Scientist: The target is a glycosyltransferase family 2 protein from Microbacteriaceae, possibly one domain of it: MSDPLLSVVIPVHDAAPWIGELLDSVLDQDVEAMEVLVVDDRSSDETAGIIASFRARDPRVQHLRSDAPGGAAARNTGATAARG

The starting nanobody is: QVQLQESGGGLVQPGGSLRLSCAASGFTSNIYAMGWFRQAPGKEREFVAASFRINGRTNYADSVKGRFTISTDNAKNTVYLQMNSLNSGDTAVYYCAAYTFERGTRRIILFIKYWGQGTQVTVSS

Backbone model:
Amino acid sequence: MSDPLLSVVIPVHDAAPWIGELLDSVLDQDVEAMEVLVVDDRSSDETAGIIASFRARDPRVQHLRSDAPGGAAARNTGATAARG
Amino acid sequence: QVQLQESGGGLVQPGGSLRLSCAASGFTSNIYAMGWFRQAPGKEREFVAASFRINGRTNYADSVKGRFTISTDNAKNTVYLQMNSLNSGDTAVYYCAAYTFERGTRRIILFIKYWGQGTQVTVSS
Repeated sequence: MSDPLLSVVIPVHDAAPWIGELLDSVLDQDVEAMEVLVVDDRSSDETAGIIASFRARDPRVQHLRSDAPGGAAARNTGATAARG
Repeated sequence: QVQLQESGGGLVQPGGSLRLSCAASGFTSNIYAMGWFRQAPGKEREFVAASFRINGRTNYADSVKGRFTISTDNAKNTVYLQMNSLNSGDTAVYYCAAYTFERGTRRIILFIKYWGQGTQVTVSS
């Protein structure tokens, strides 16, 4: 049973100020068969480091790099990668 | 879709206070968090504060912590920003944001951020 019931796609760009609280809130939901795909639109701040800390503690979190700039491209990257 | 309407901006003296409001309308049941960003002339838009609906947690930019307080009235889908001890560095257009999770195709949930049109805050020096 490797496929999740739910795929949550989160596009981010320079999201260090808010991504940690968002991920805490999402992961605190009682949905164990969930994958969380954080799609990084070329952040230059601490975003990647924060995502890495969550990945170390919760295997549901993935960090993807967006195919192209912009929120729509990041959502498409995540939707293509999603297994849900 | 979500529409956001800010109010409460204006001109204030240094050390003064203002309270901003932002009311959400439209498809508001999927709002997960509401918050504030600001953009000063010649600068990039920056995070100010957010309130997360499900757990009641709040987060603040370091530059406003201790001076600004975010609060919500979830029954009215409204977020407030109480701004105290204002200084010239707080002069900016303040934008309301709503953070939503919306169902996509299959079993995919999409995070979408909506923006208001902004309200001007000017701290005279």

Colleague: Every structure and binding effect we discuss is computed, not measured.

Scientist: Numbering each chain sequentially, does the nanobody mutant Asn59→Ile/Phe101→Trp/Ile108→Arg help or harm binding?

Colleague: Neither, really, by prediction. Position 59 trades a hydrogen bond to target Pro17 for contact with target Trp18 and Glu21. Trp101 loses phenylalanine's hydrophobic contacts, while Arg108 hydrogen-bonds to the backbone of target Ala79 and Ala82. Gains and losses may cancel, and the starting design stays.

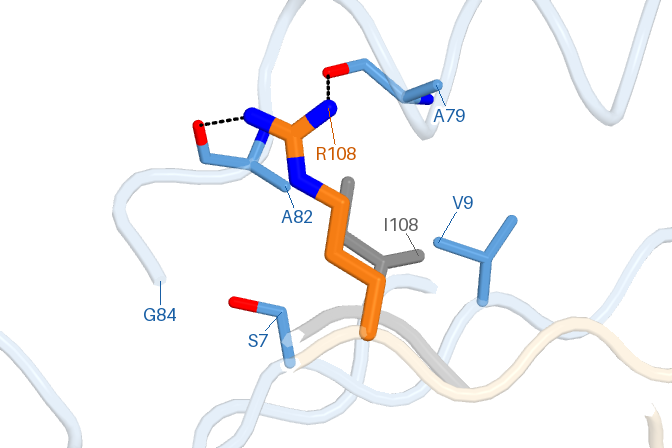
Ile108→Arg near target Ala79 and Ala82, with the old side chain gray, the new orange and target residues blue. Dashes in these pictures mark polar contacts in a single prediction; the description keeps to bonds found in a majority of the models.

Scientist: What is the net effect of Ile54→Arg/Arg107→Leu/Lys113→Asp?

Colleague: A predicted loss in binding. Originally, Arg107 pairs backbones with target Ser7, while Ile54 and Lys113 only graze the target. The mutant cannot be placed reliably, so its contacts offer no explanation.

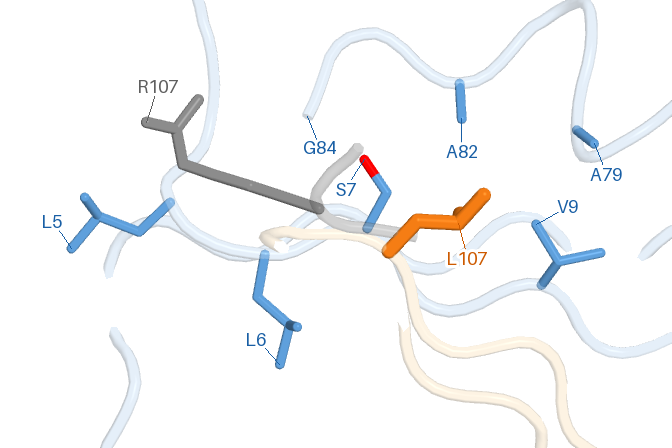
Arg107→Leu near target Leu5, Ser7 and Gly84.

Scientist: What is your verdict on Phe111→Ile?

Colleague: A hindrance, as modelled. Isoleucine keeps the backbone bond to target Val9 but no longer reaches target Pro11, Trp18 or Leu22. The binder's Phe101 also loses contacts, suggesting a disturbed hydrophobic cluster.

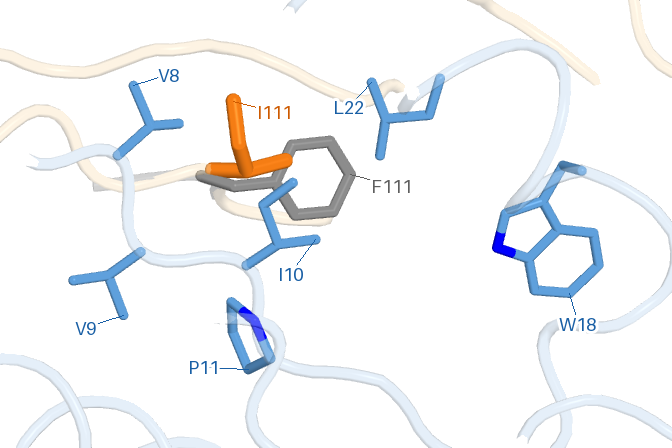
Phe111→Ile near target Val9, Ile10 and Trp18.

Scientist: Which way does Arg107→Leu alone shift affinity?

Colleague: Downward, the prediction says. Leucine touches target Ser7 but loses the backbone pairing there, along with contacts to target Leu5 and Gly84. Arginine may help seat this stretch of CDR3.

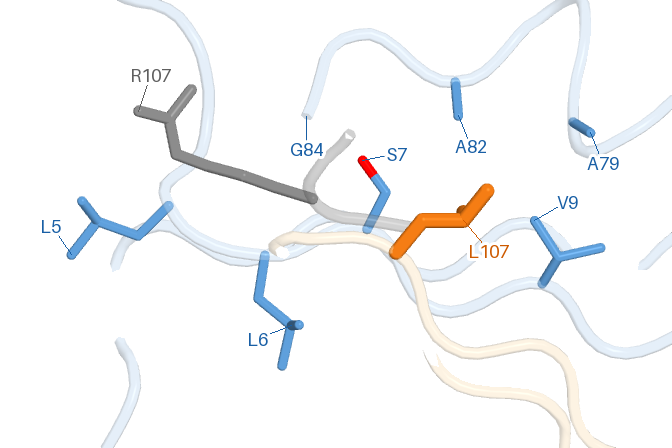
Arg107→Leu beside target Leu5, Ser7 and Gly84.

Scientist: Does binding go down after Tyr99→Leu/Phe111→Leu/Ile112→Glu?

Colleague: No, predicted binding goes up, making this the best design so far. The pose shifts: position 99 moves from target Trp18 to Leu22, and Leu111 meets target Arg75. Where Ile112 had no stable partner, Glu112 forms a salt bridge with that arginine. The charge pairing plausibly helps, but no substitution is isolated.

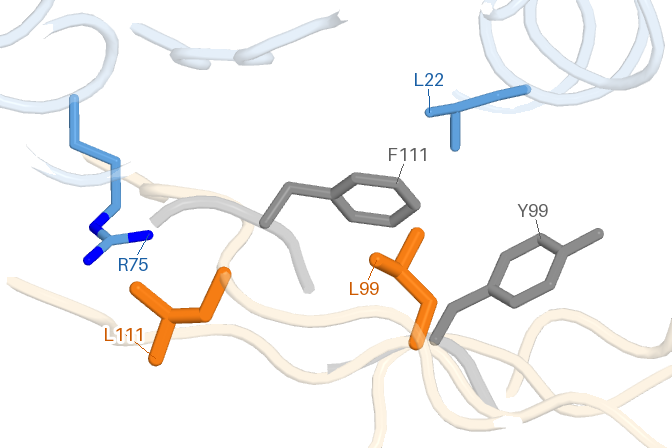
Phe111→Leu and Tyr99→Leu near target Leu22 and Arg75, with the old binder overlaid on the new pose.

Scientist: On that design, does Ile108→Val help or harm?

Colleague: It harms predicted binding. In the shifted pose, Ile108 rests against target Leu6 and pairs backbones with target Ser7 and Val9. The shorter valine makes only glancing contact, so the strand pairing seems to loosen.

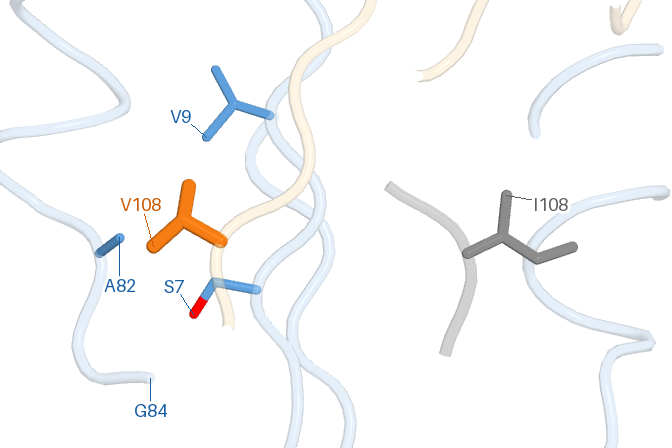
Ile108→Val near target Ser7 and Val9, with the old binder overlaid on the new pose.

Scientist: What is the net effect of Leu110→Phe?

Colleague: A computed gain, and it is carried forward. Leucine bonds to the backbone of target Val9 and touches target Ile10 and Leu22. The pose shifts again, and phenylalanine lies against target Val9, Arg75 and Ala79. Its broad ring probably suits those small nonpolar groups and arginine's long side chain.

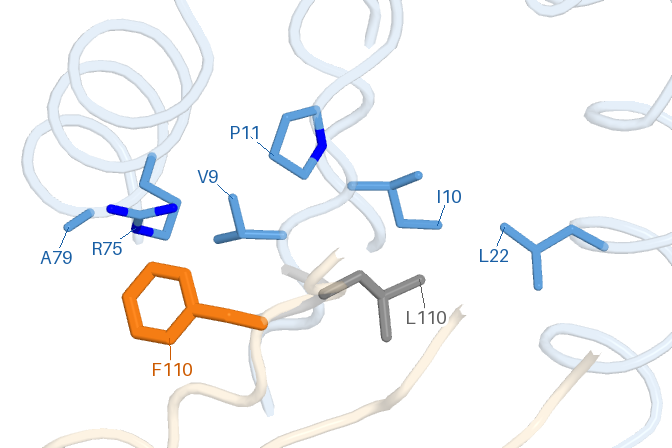
Leu110→Phe near target Val9, Arg75 and Ala79.

Scientist: Your verdict on Phe52→Trp/Arg57→His/Arg107→Leu?

Colleague: A large predicted hindrance. In CDR2, Trp52 loses contact with target Trp18, and His57 lacks the salt bridge to target Glu21. Leu107 keeps its backbone pairing but cannot supply arginine's hydrogen bonds to target Pro4 and Leu5. The blame may be shared.

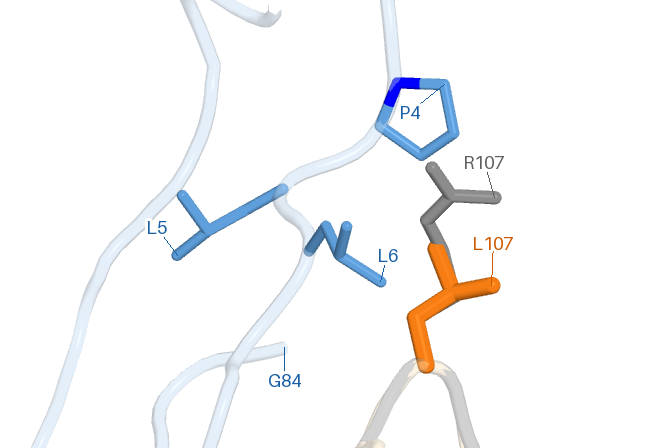
Arg107→Leu near target Pro4, Leu5 and Leu6.

Scientist: Which way does Leu111→Ile move affinity?

Colleague: Downward, as computed. The backbone bond to target Val9 survives, but the side chain exchanges target Trp18 for Val8, and the binder's Phe101 again loses contacts. Isoleucine branches close to the backbone, which may crowd that neighbour.

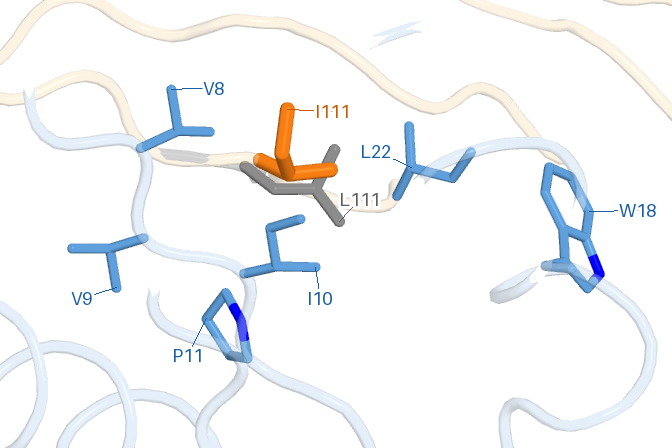
Leu111→Ile near target Val8, Ile10 and Trp18.

Scientist: Does binding fall with Ile54→Arg/Leu111→Ile/Lys113→Ile?

Colleague: Yes, it is predicted to fall. Two marginal positions gain partners: Arg54 forms a salt bridge with target Asp28, and Ile113 meets target Trp18. Yet Ile111 sits as it does when substituted alone, and the additions may not offset its cost.

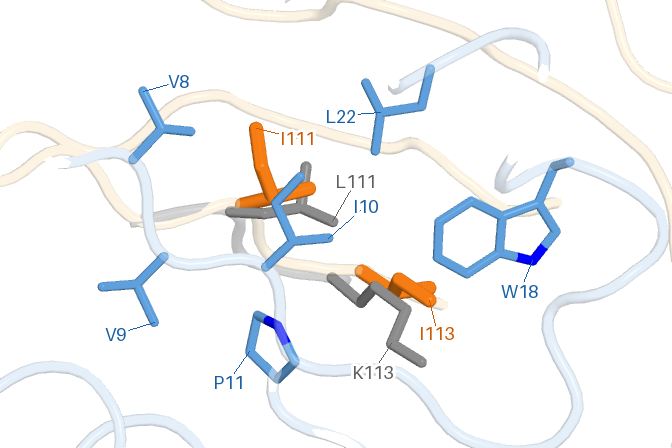
Leu111→Ile and Lys113→Ile near target Ile10 and Trp18.

Scientist: Does Tyr32→Trp/Asn59→Ile/Leu99→Val help or harm?

Colleague: It helps in the prediction and becomes the best design so far. In CDR1, Trp32 keeps the hydrogen bond to target Ser25, leaves target Leu22 and covers target Val26 and Gln29. Ile59 replaces its bond to target Pro17 with packing against target Trp18 and Glu21, while Val99 loses touch with that tryptophan. Added packing may explain the gain, though the contributions cannot be separated.

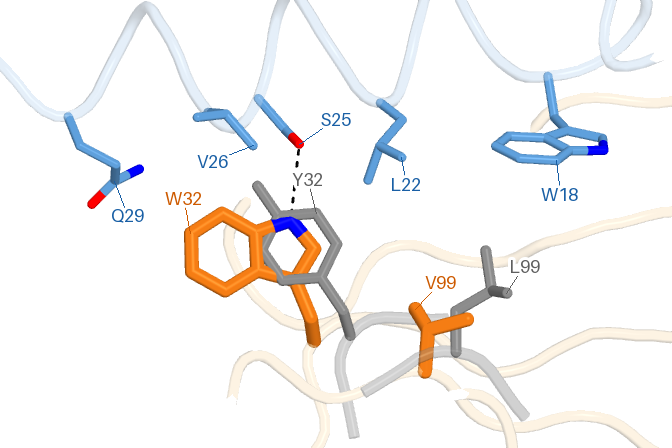
Tyr32→Trp and Leu99→Val near target Trp18, Ser25 and Gln29.

Scientist: What is the net effect of Phe52→Gly/Arg106→Gly/Ile108→Thr?

Colleague: A modelled loss. Gly52 gives up target Glu21 and Leu22, Gly106 loses the hydrogen bond to target Ala82, and Thr108 leaves target Ala79 and Ala82 for Ser7. The pose shifts, perhaps because glycines remove anchoring side chains and add flexibility.

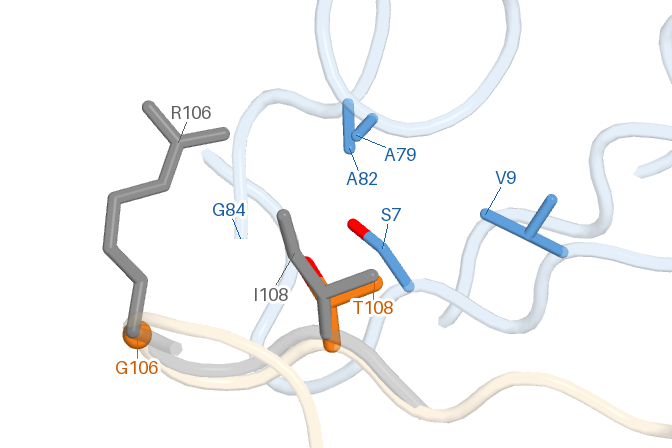
Ile108→Thr and Arg106→Gly near target Ser7, Ala82 and Gly84.

Scientist: And your verdict on Val99→Leu?

Colleague: A predicted help, so leucine is restored. Neither residue holds a stable target contact here, so direct contacts don't explain it. The effect may be indirect: the binder's Asn55 gains a hydrogen bond to target Glu21, and its Arg107 one to target Pro4.

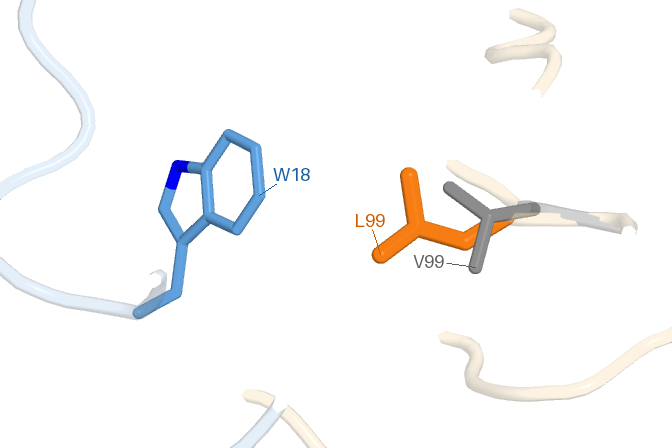
Val99→Leu with target Trp18.

Scientist: Which way does Phe101→Asp shift affinity?

Colleague: Sharply downward, by prediction. Phenylalanine nestles among target Val8, Ile10, Leu22 and Val26. Aspartate engages none of them, and the binder's Trp32 loses contacts too. Since the earlier mutant containing Trp101 holds level without those contacts, placing a charge by this greasy patch probably adds to the cost.

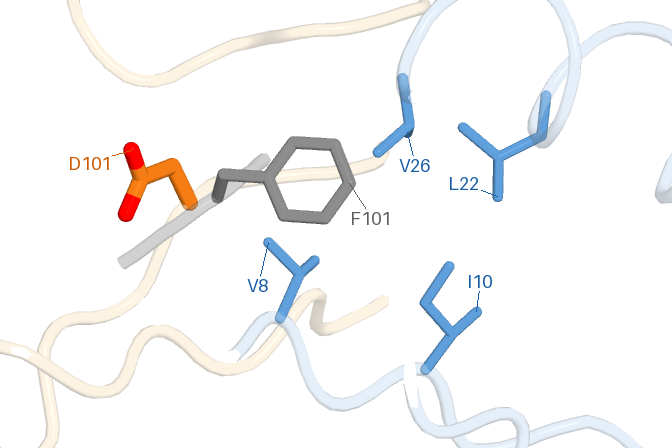
Phe101→Asp near target Val8, Ile10, Leu22 and Val26.

Scientist: Does binding go down with Phe110→Arg?

Colleague: Yes, it is expected to. Arginine still touches target Val9 and Arg75 but loses target Ala79. It also brings a positive charge close to the target's arginine, which likely repels it.

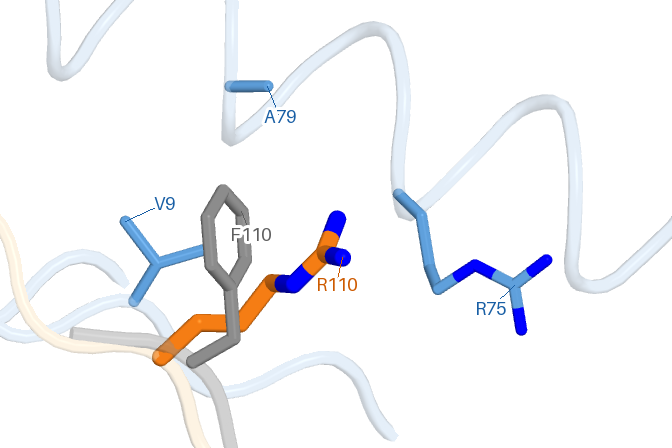
Phe110→Arg near target Val9, Arg75 and Ala79.

Scientist: Does Phe52→Met/Arg57→Ser/Ile109→Thr help or harm?

Colleague: It greatly harms predicted binding. Met52 keeps target Leu22 but loses target Glu21, and Ser57 drops the salt bridge to that glutamate. Thr109 retains its backbone pairing but no longer leans on target Leu6. Thinner packing in both regions may add up.

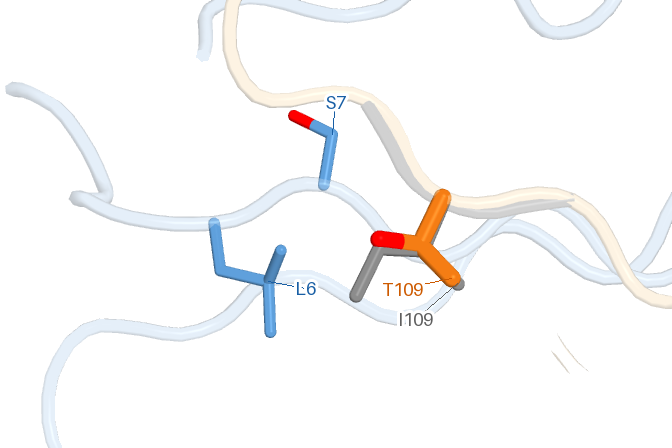
Ile109→Thr near target Leu6 and Ser7.

Scientist: What is the net effect of Arg57→Phe?

Colleague: Essentially none is predicted, so arginine stays. Phenylalanine loses the salt bridge but still lies against target Glu21, suggesting that bulk here can serve about as well as charge.

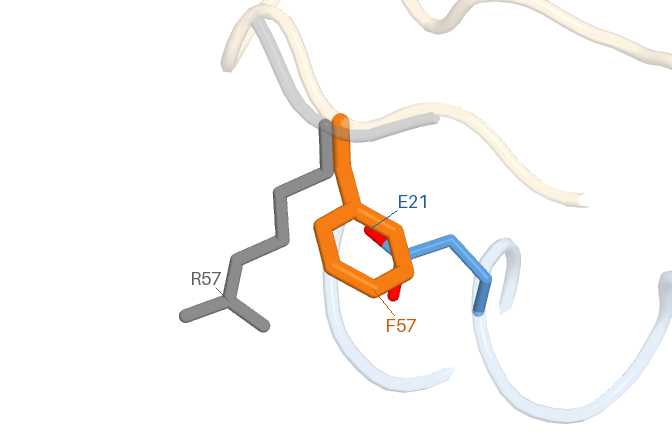
Arg57→Phe beside target Glu21.

Scientist: Which design is best overall?

Colleague: The one carrying Tyr32→Trp/Asn59→Ile/Tyr99→Leu/Leu110→Phe/Phe111→Leu/Ile112→Glu. It is predicted to bind far better than the start, with a confidently modelled interface. Its sequence is: QVQLQESGGGLVQPGGSLRLSCAASGFTSNIWAMGWFRQAPGKEREFVAASFRINGRTIYADSVKGRFTISTDNAKNTVYLQMNSLNSGDTAVYYCAALTFERGTRRIIFLEKYWGQGTQVTVSS

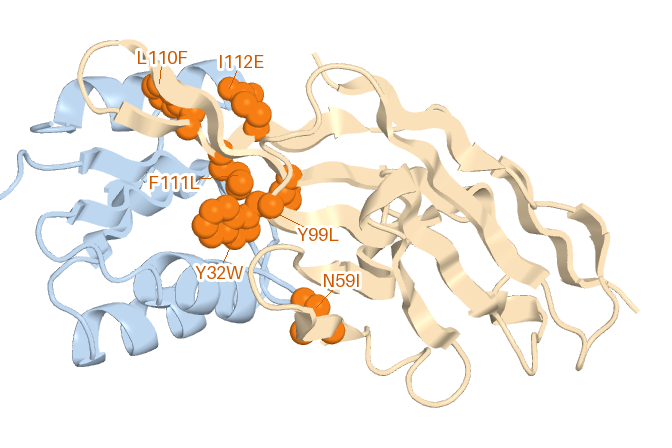
The whole final complex, with the target pale blue, the binder pale orange and side chains that differ from the start as orange spheres.

Scientist: What does this target want from a binder?

Colleague: The predictions favor a CDR3 whose residues 107, 109 and 111 pair backbones with the target strand at Ser7 and Val9. Around that pairing, they favor Phe101 in the hydrophobic patch between strand and helix, Arg107 reaching the target's backbone, and Phe110 beside target Arg75. Leucine is preferred to isoleucine at binder position 111 and to valine at 99.

Along the target's Trp18 to Gln29 stretch, the favored binder presents bulky side chains: Trp32, Phe52, Ile59, and arginine or phenylalanine at 57. Its Glu112 complements target Arg75, although Glu112, Trp32 and Ile59 are supported only in combinations.

The predictions disfavor a negative charge at binder position 101, a positive one at 110 and leucine at 107, as well as mutants that shrink Ile108 or strip side-chain bulk from CDR2.